# Antibody recognition of a DUF1653 domain-containing protein

The surface this antibody Fv covers is a patchwork of loops and neighboring strands, with exposed hydrophobic side chains set among charged ones. It belongs to a DUF1653 domain-containing protein from Actinomycetes. All structures here are computed, and every binding effect is a prediction drawn from them, not a measurement.

Target sequence: MAIQSGAQGTEQVHSTSGAEQLPFRLGVYEHFTGNQYQVDGFGRLVFGDGEQENVGEQVVVYHALFTSPRYGEQAVWIRPVDNFTEEIVIDGRTVQRFRYVGEHPSDE

Starting Fv: VH: QVQLQESGPGLVKPSQTLSLTCSFSGFSGYYRDFNWGWIRQPSGKGLEWLAYIDYENYTLYNPSLKSRLTISKDTSKNQVSLKITSVTAADTAVYFCARSAGQRFGYWGQGTLVTVSS VL: DIQMTQSTSSLSASVGDRVTITCRASQRIRRFLAWYQQKPGKAVKLLIYYASRLHSGVPSRFSGSGSGTDYTLTISSLQQEDFATYFCQQDEITPWTFGQGTKLEIK

Modelled complex:
Amino acid sequence: MAIQSGAQGTEQVHSTSGAEQLPFRLGVYEHFTGNQYQVDGFGRLVFGDGEQENVGEQVVVYHALFTSPRYGEQAVWIRPVDNFTEEIVIDGRTVQRFRYVGEHPSDE
Amino acid sequence: QVQLQESGPGLVKPSQTLSLTCSFSGFSGYYRDFNWGWIRQPSGKGLEWLAYIDYENYTLYNPSLKSRLTISKDTSKNQVSLKITSVTAADTAVYFCARSAGQRFGYWGQGTLVTVSS
Amino acid sequence: DIQMTQSTSSLSASVGDRVTITCRASQRIRRFLAWYQQKPGKAVKLLIYYASRLHSGVPSRFSGSGSGTDYTLTISSLQQEDFATYFCQQDEITPWTFGQGTKLEIK
Repeated sequence: MAIQSGAQGTEQVHSTSGAEQLPFRLGVYEHFTGNQYQVDGFGRLVFGDGEQENVGEQVVVYHALFTSPRYGEQAVWIRPVDNFTEEIVIDGRTVQRFRYVGEHPSDE
Repeated sequence: QVQLQESGPGLVKPSQTLSLTCSFSGFSGYYRDFNWGWIRQPSGKGLEWLAYIDYENYTLYNPSLKSRLTISKDTSKNQVSLKITSVTAADTAVYFCARSAGQRFGYWGQGTLVTVSS
Repeated sequence: DIQMTQSTSSLSASVGDRVTITCRASQRIRRFLAWYQQKPGKAVKLLIYYASRLHSGVPSRFSGSGSGTDYTLTISSLQQEDFATYFCQQDEITPWTFGQGTKLEIK
């Protein structure tokens, strides 16, 4: 996994010195359908096409903070950064696909 | 604006199949990505979750009713349906459909009363 | 199954009062706790989710708190339209279960 986790100035993000910027803040996000996720880190898709290794689009790695009846406890997801950060129109309103809600899940 | 309306038979005889339909309107944008459920309430009693269908047609049922339940969805008609087989008087209740918000229910219909009686 | 208990079935209060309704889960539910308002003949309304977050369009006089097994709904200054039955629900583990309700009546 080529993903390195980091926050602005809080971790040693050694591999991103001028090559790539963090696309957005790590933390807890709420999907427009109402569930919450922890963003764990970022990376790039890498794949072979039968001739060479390819470096593809930037992705975000995140996990569910809820137990999904279908996908289990703390399911891990990956999607393109551009899709994660997209604004969308729901019920006539422009909303964020994932809305930042904080650095950490609320403690019990 | 956002509305759900339950439709049902009112009166059903014991041993028959109860069929309920929920029509929804006023939703726009990504409504296929929402999940739907059915909840019932016997007179003067609490709420009981019955069934849930996700955007990919994966279904969940309250095990207390076991295999008597079938939830389905027809997005071309903006409808969600519930069937309950082999009904008894214990199935007399107000039945609600709802659109989920996460794993809780964000928008509910007004409910429809179903009485199971001879 | 997780049992949800609302120890008070009925509460009397006056407009302007501060009201607190409690809900206890039979095991920890990690704040996956919602509150609903039900009035006769009307659609049930979601008020609070994830223990403390207001659903869209809910007045700020409603608030929720709690963790572990113990949760509360608070109405800071009761209004005429707030007389209703209030249910808690856990959405941690299926089957999702509701408390039996607390009816809030005019004193």

Binder residues are marked HC (heavy chain) or LC (light chain) and numbered sequentially along each chain. Each candidate is built on and compared with the running best, initially the starting Fv.

## HC Q103T

Replacing HC Q103 in CDR-H3 with threonine is predicted to destabilize the complex severely. Glutamine lies against target F66 and hydrogen-bonds to the backbone of target T67. The candidate cannot be placed reliably, but a short, branched threonine probably lacks the reach to do both jobs.

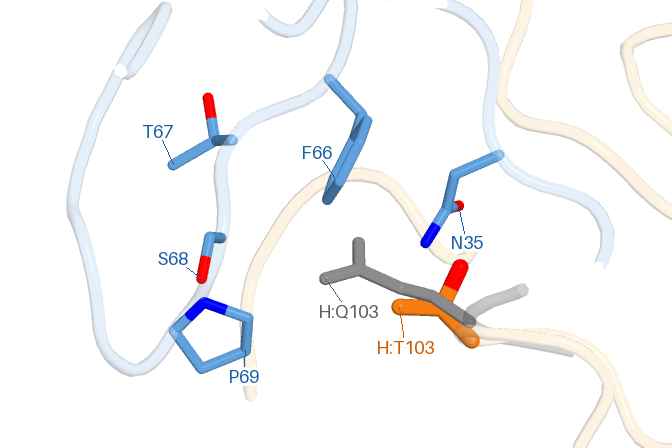
HC Q103T overlaid on the earlier pose near target F66 and T67, with the old side chain gray, the new one orange and target residues blue. Each close-up shows one of several predicted models, with close polar atoms joined by dashes; only those that persist from model to model count as bonds in the text.

## HC Q103N and LC F32R

Together, HC Q103N and LC F32R are predicted to destabilize the complex. LC F32, in CDR-L1, covers target L65 and F66, so both replacements alter partners of target F66. The new binding geometry is uncertain. Shortening the amide side chain and putting a charge against hydrophobic residues could each be costly.

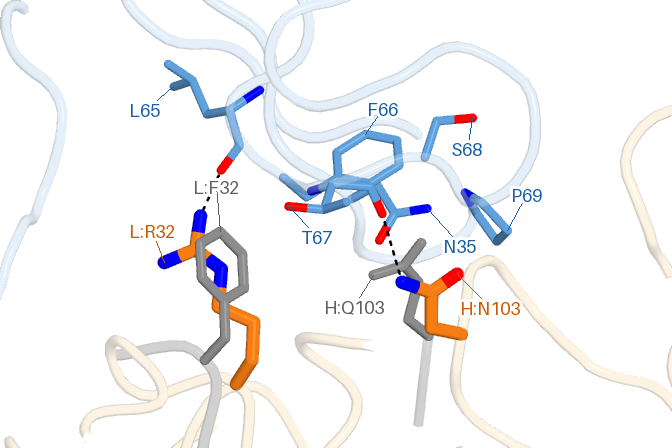
HC Q103N and LC F32R near target L65, F66 and T67.

## HC G102K and LC R53D

A large destabilization is predicted for HC G102K with LC R53D. HC G102 forms a main-chain hydrogen bond with the backbone of target T33, while LC R53, in CDR-L2, bonds to target Q36 and rests on V101. No dependable arrangement emerges for the candidate. Lysine may crowd the close backbone approach, though its effect cannot be separated from the charge reversal.

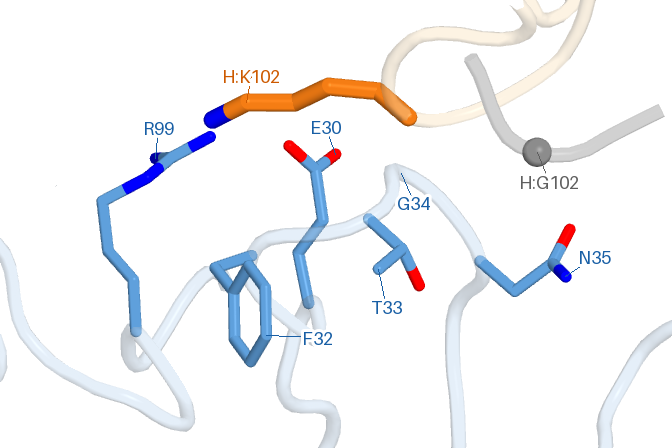
HC G102K overlaid on the earlier pose beside target F32, T33 and G34.

## HC Y58L

HC Y58L, in CDR-H2, leaves predicted stability about the same. Tyrosine leans on target R70, and leucine reaches both P69 and R70. Contacts lost elsewhere, from HC Q103 to target F66 and from LC R30 to target E108, may offset that gain. The starting Fv remains the running best.

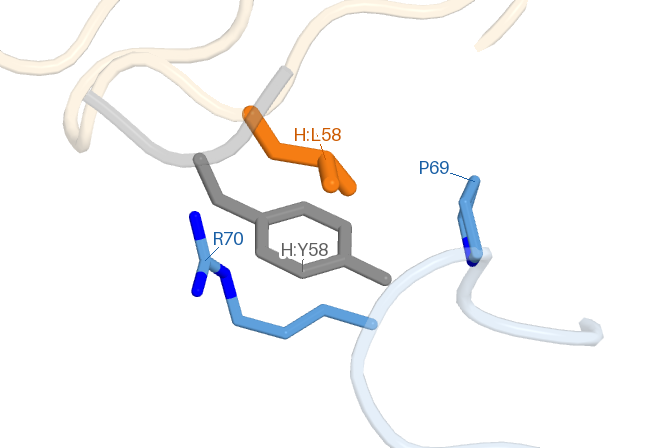
HC Y58L beside target P69 and R70.

## HC A101F

The CDR-H3 replacement HC A101F is predicted to stabilize the complex. Alanine only grazes target T33 and G34, whereas phenylalanine settles against both. Glycine has no side chain, so target G34 plausibly offers a flat surface for the ring. HC S28 also gains a hydrogen bond to the backbone of target D91. This candidate becomes the running best.

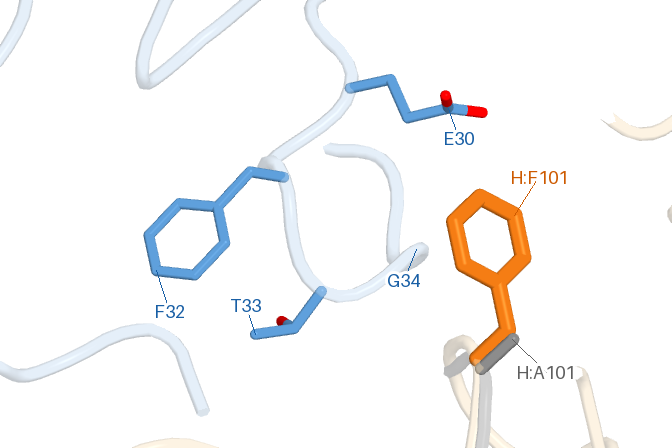
HC A101F beside target T33 and G34.

## LC R53L and LC S56Y

Predicted stability hardly shifts with LC R53L and LC S56Y, both in CDR-L2. Leucine gives up arginine's hydrogen bond to target Q36 and its packing on Q36 and V101, while tyrosine turns a glancing contact with target R93 into a fuller one. The effects may cancel, or both may be small. Neither replacement is kept.

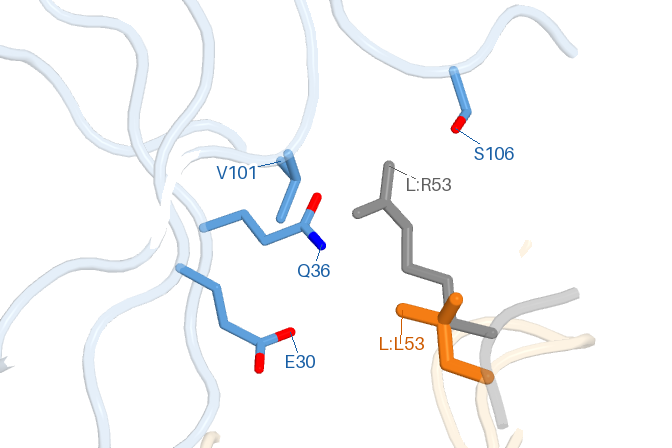
LC R53L near target E30, Q36 and V101.

## HC Y55T and HC F101A

Combining HC Y55T with HC F101A is predicted to destabilize the complex sharply. The return to alanine removes the packing on target T33 and G34, and HC Y30 loses its hold on target F32 and I88. Neither residue at HC position 55 contacts the target steadily. Its ring might support the binder's own loops, but this pair does not isolate that role.

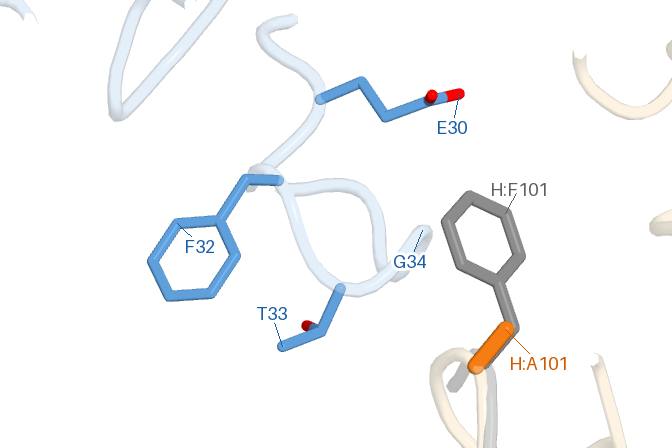
HC F101A beside target F32, T33 and G34.

## LC R31N

LC R31N, in CDR-L1, is predicted neither to stabilize nor to destabilize the complex. Its packing moves from target S106 to D107, and LC R53 loses its hydrogen bond to target Q36. The target's C-terminal tail appears to accommodate either polar side chain. The running best keeps arginine.

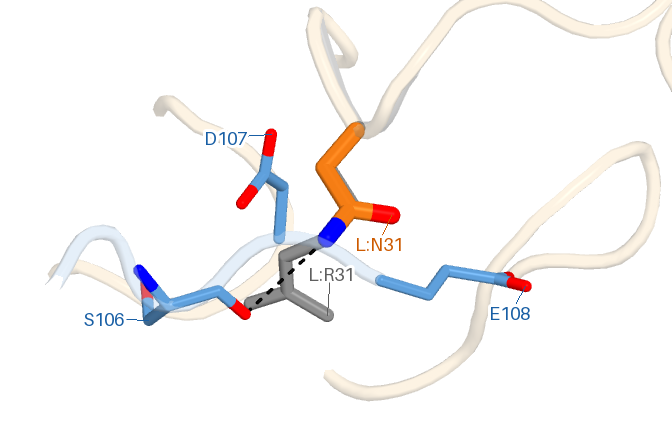
LC R31N beside target S106, D107 and E108.

## HC Y31S and HC Y58W

With HC Y31S and HC Y58W, the prediction is a more stable complex. Tryptophan spans target P69 and R70, where tyrosine meets only R70, and LC W96 gains packing on target P69. The CDR-H1 serine brushes target I90 and D91, where its predecessor has no steady contact. Hydrogen bonds from HC S28 to the backbone of target D91 and from HC E56 to target Y71 drop out.

The broad indole is a plausible contributor. However, leucine reaches the same target residues without a net benefit, and the serine's share is unknown. Both replacements join HC A101F in the running best.

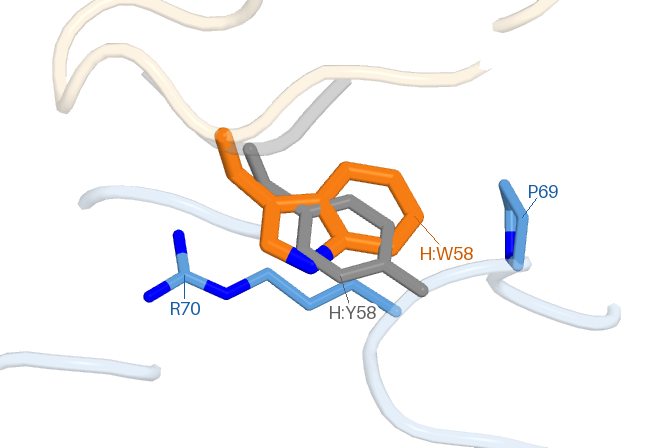
HC Y58W beside target P69 and R70.

## HC N35L and LC E92D

HC N35L and LC E92D produce no appreciable change in predicted stability. In CDR-H1, leucine loses asparagine's faint contact with target M1. In CDR-L3, either acid merely skims target T67. Neither position seems to supply much direct binding, and the pair is set aside.

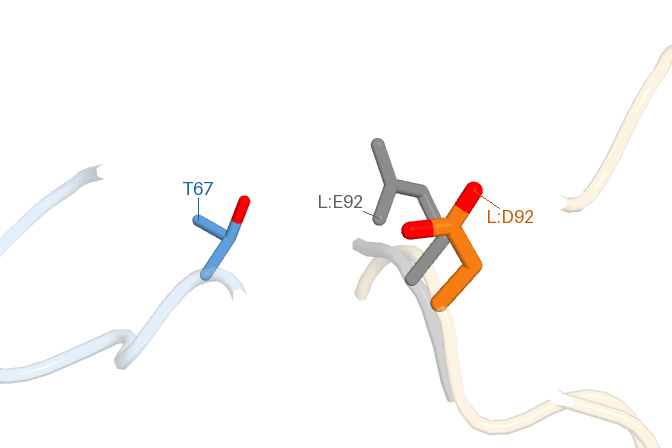
LC E92D near target T67.

## HC N35D and HC Y55F

The complex is predicted to be about as stable with HC N35D and HC Y55F as without them. Both positions lose marginal contact with target M1, while HC S28 regains its bond to the backbone of target D91. The hydroxyl of HC Y55 appears dispensable here. The running best is unchanged.

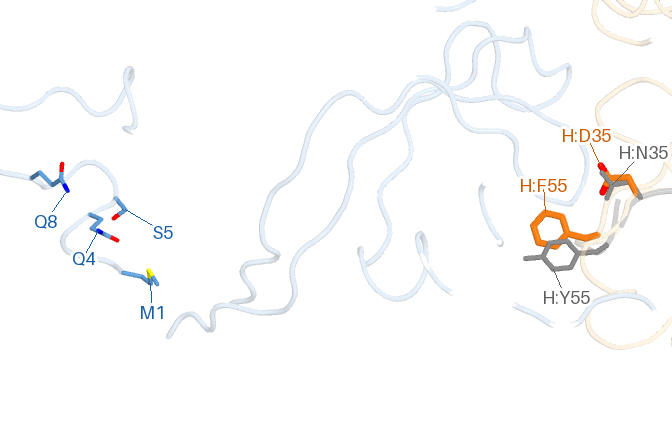
HC Y55F and HC N35D near target M1, Q4, S5 and Q8.

## LC R53T and LC E92N

Pairing LC R53T with LC E92N is predicted to be essentially neutral. Threonine loses arginine's packing on target Q36 and V101, and asparagine, like glutamate, scarcely meets target T67. HC S28 again picks up the bond to the backbone of target D91. Neither original charge looks essential, but the replacements are not carried forward.

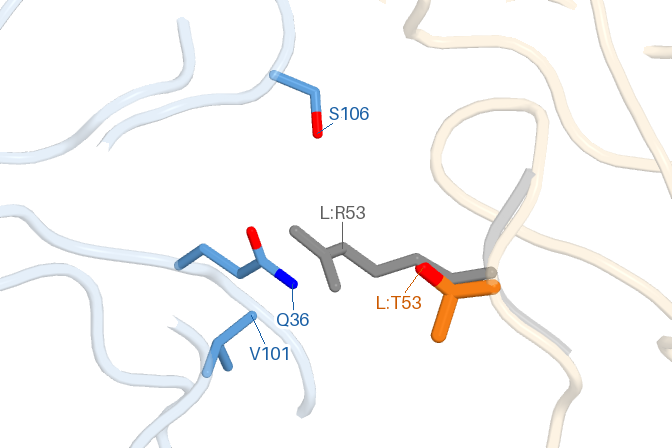
LC R53T near target Q36, V101 and S106.

## HC S28Y and HC W58S

Destabilization is predicted when HC S28Y accompanies HC W58S. In CDR-H1, tyrosine trades hydrogen bonds with target D91 and G92 for packing on G92. Serine at HC position 58 hydrogen-bonds to target R70 but gives up tryptophan's cover of P69 and R70.

Although HC E56 gains contacts with target R70 and Y71, the HC D54 salt bridge to target R70 disappears. So do the HC Q103 bond to target T67 and the LC F32 packing on target F66. The cost may therefore be spread across the interface.

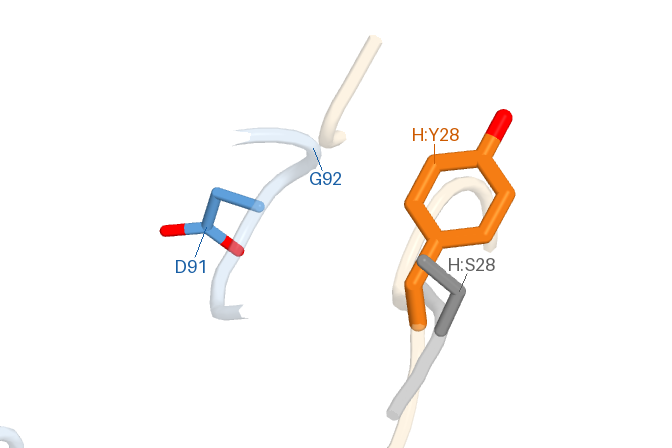
HC S28Y beside target D91 and G92.

## LC F32Y and LC R53H

LC F32Y and LC R53H are jointly predicted to destabilize the complex. Tyrosine stays against target F66 and adds a hydrogen bond to the backbone of target L65. Histidine retains only a trace of arginine's contact with target Q36, and HC S28 loses its backbone pairing with target D91. Because other replacements of LC R53 are tolerated, the tyrosine is the likelier cause, though it is not isolated. A new hydrogen bond need not repay the cost of stripping water from a hydroxyl.

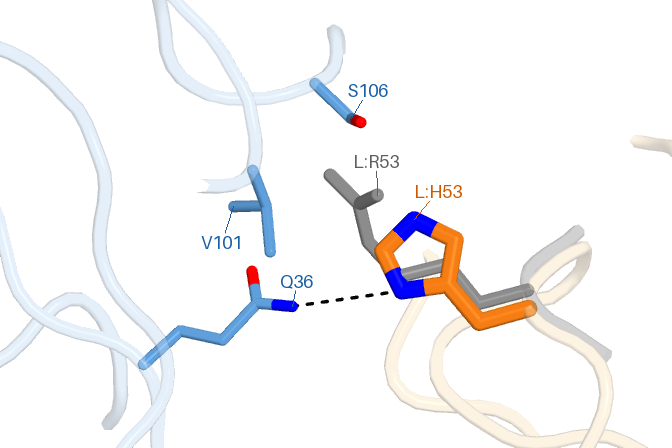
LC R53H near target Q36 and V101.

## HC E56R and LC R30M

The candidate carrying HC E56R and LC R30M is predicted to form a far less stable complex. HC E56 makes a salt bridge with target R70, whereas LC R30 only brushes target L65, F66, T67 and E108 in the running best. The candidate's placement is unreliable, but repulsion between the new arginine and target R70 is a reasonable explanation.

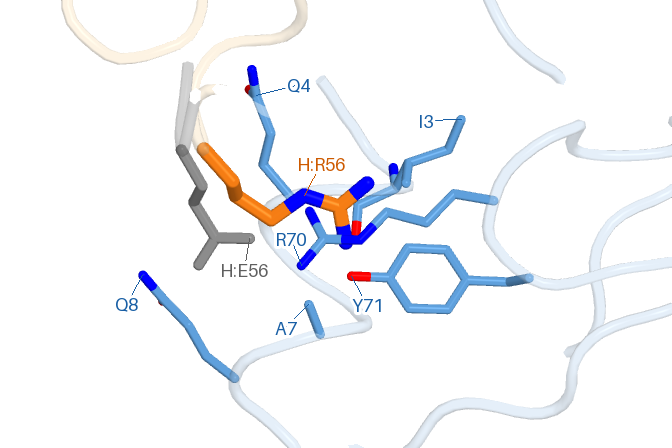
HC E56R overlaid on the earlier pose near target R70 and Y71.

## HC D33L

HC D33L, in CDR-H1, is predicted to stabilize the complex. Aspartate sits at the fringe of target M1, F32 and T33, while leucine packs directly against target F32. A nonpolar side chain probably suits this aromatic ring better than a carboxylate does. HC E56 regains its bond to target Y71, although HC S28 loses bonds to the backbones of target D91 and G92. The replacement enters the running best.

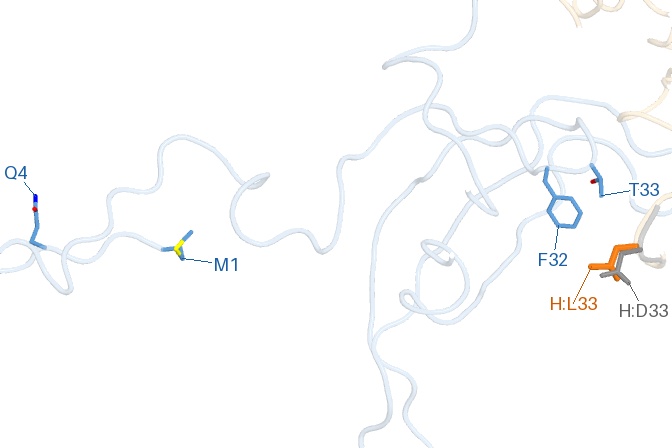
HC D33L beside target F32 and T33.

## LC R53T

On its own, LC R53T leaves the predicted stability of the complex much as it is. The hydrogen bond to target Q36 goes, as does that between HC E56 and target Y71. Meanwhile, target E108 gains a salt bridge with LC R28 and packing with LC S67. The result supports a minor role for LC R53, and threonine is not adopted.

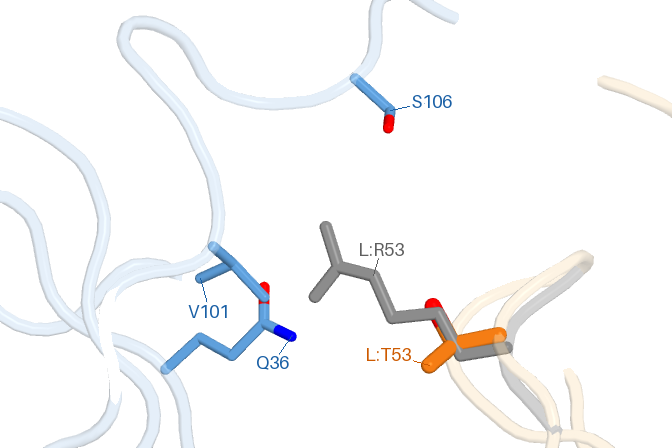
LC R53T with target Q36, V101 and S106.

## The design with HC Y31S, D33L, Y58W and A101F

The best design overall carries these four HC replacements and the original LC. Its interface is modeled with confidence, and its complex is predicted to be far more stable than the starting one.

Final Fv: VH: QVQLQESGPGLVKPSQTLSLTCSFSGFSGYSRLFNWGWIRQPSGKGLEWLAYIDYENWTLYNPSLKSRLTISKDTSKNQVSLKITSVTAADTAVYFCARSFGQRFGYWGQGTLVTVSS VL: DIQMTQSTSSLSASVGDRVTITCRASQRIRRFLAWYQQKPGKAVKLLIYYASRLHSGVPSRFSGSGSGTDYTLTISSLQQEDFATYFCQQDEITPWTFGQGTKLEIK

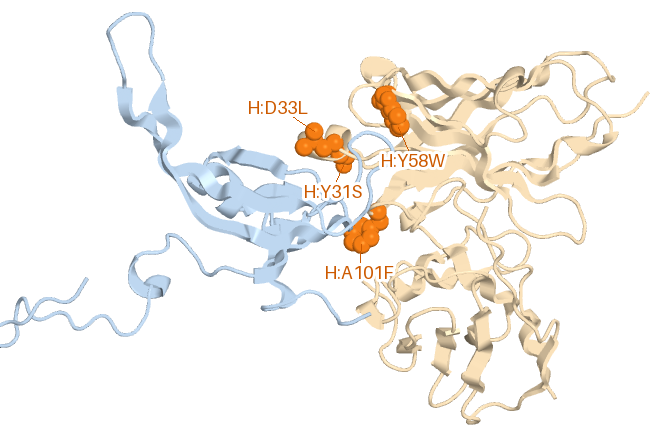
The whole final complex, with the target pale blue, the binder pale orange and side chains that differ from the start as orange spheres.

## What this target wants from a binder

The predictions favor hydrophobic cover over target F32, T33, G34, I88 and I90, supplied by leucine at HC 33 and aromatic rings at HC 30, 34 and 101. Of these, HC L33 and HC F101 are each supported by a single replacement. Alongside them, the preferred designs keep HC G102 against the backbone of target T33, the long amide of HC Q103 at target F66 and T67, and the plain phenyl ring of LC F32 on target F66.

Around target P69 and R70, the favored arrangement combines a broad ring at HC 58 with acids at HC 54 and 56. HC R99 pairs with target D91 in the model, although no candidate tests it. LC 31, 53 and 92 and HC 35 appear more permissive.

The predictions argue against shortening HC Q103. With less certainty, because the evidence comes from paired replacements, they also disfavor bulk at HC 28 or 102, positive charge at HC 56, small polar residues at HC 55 or 58, and added polarity at LC 32.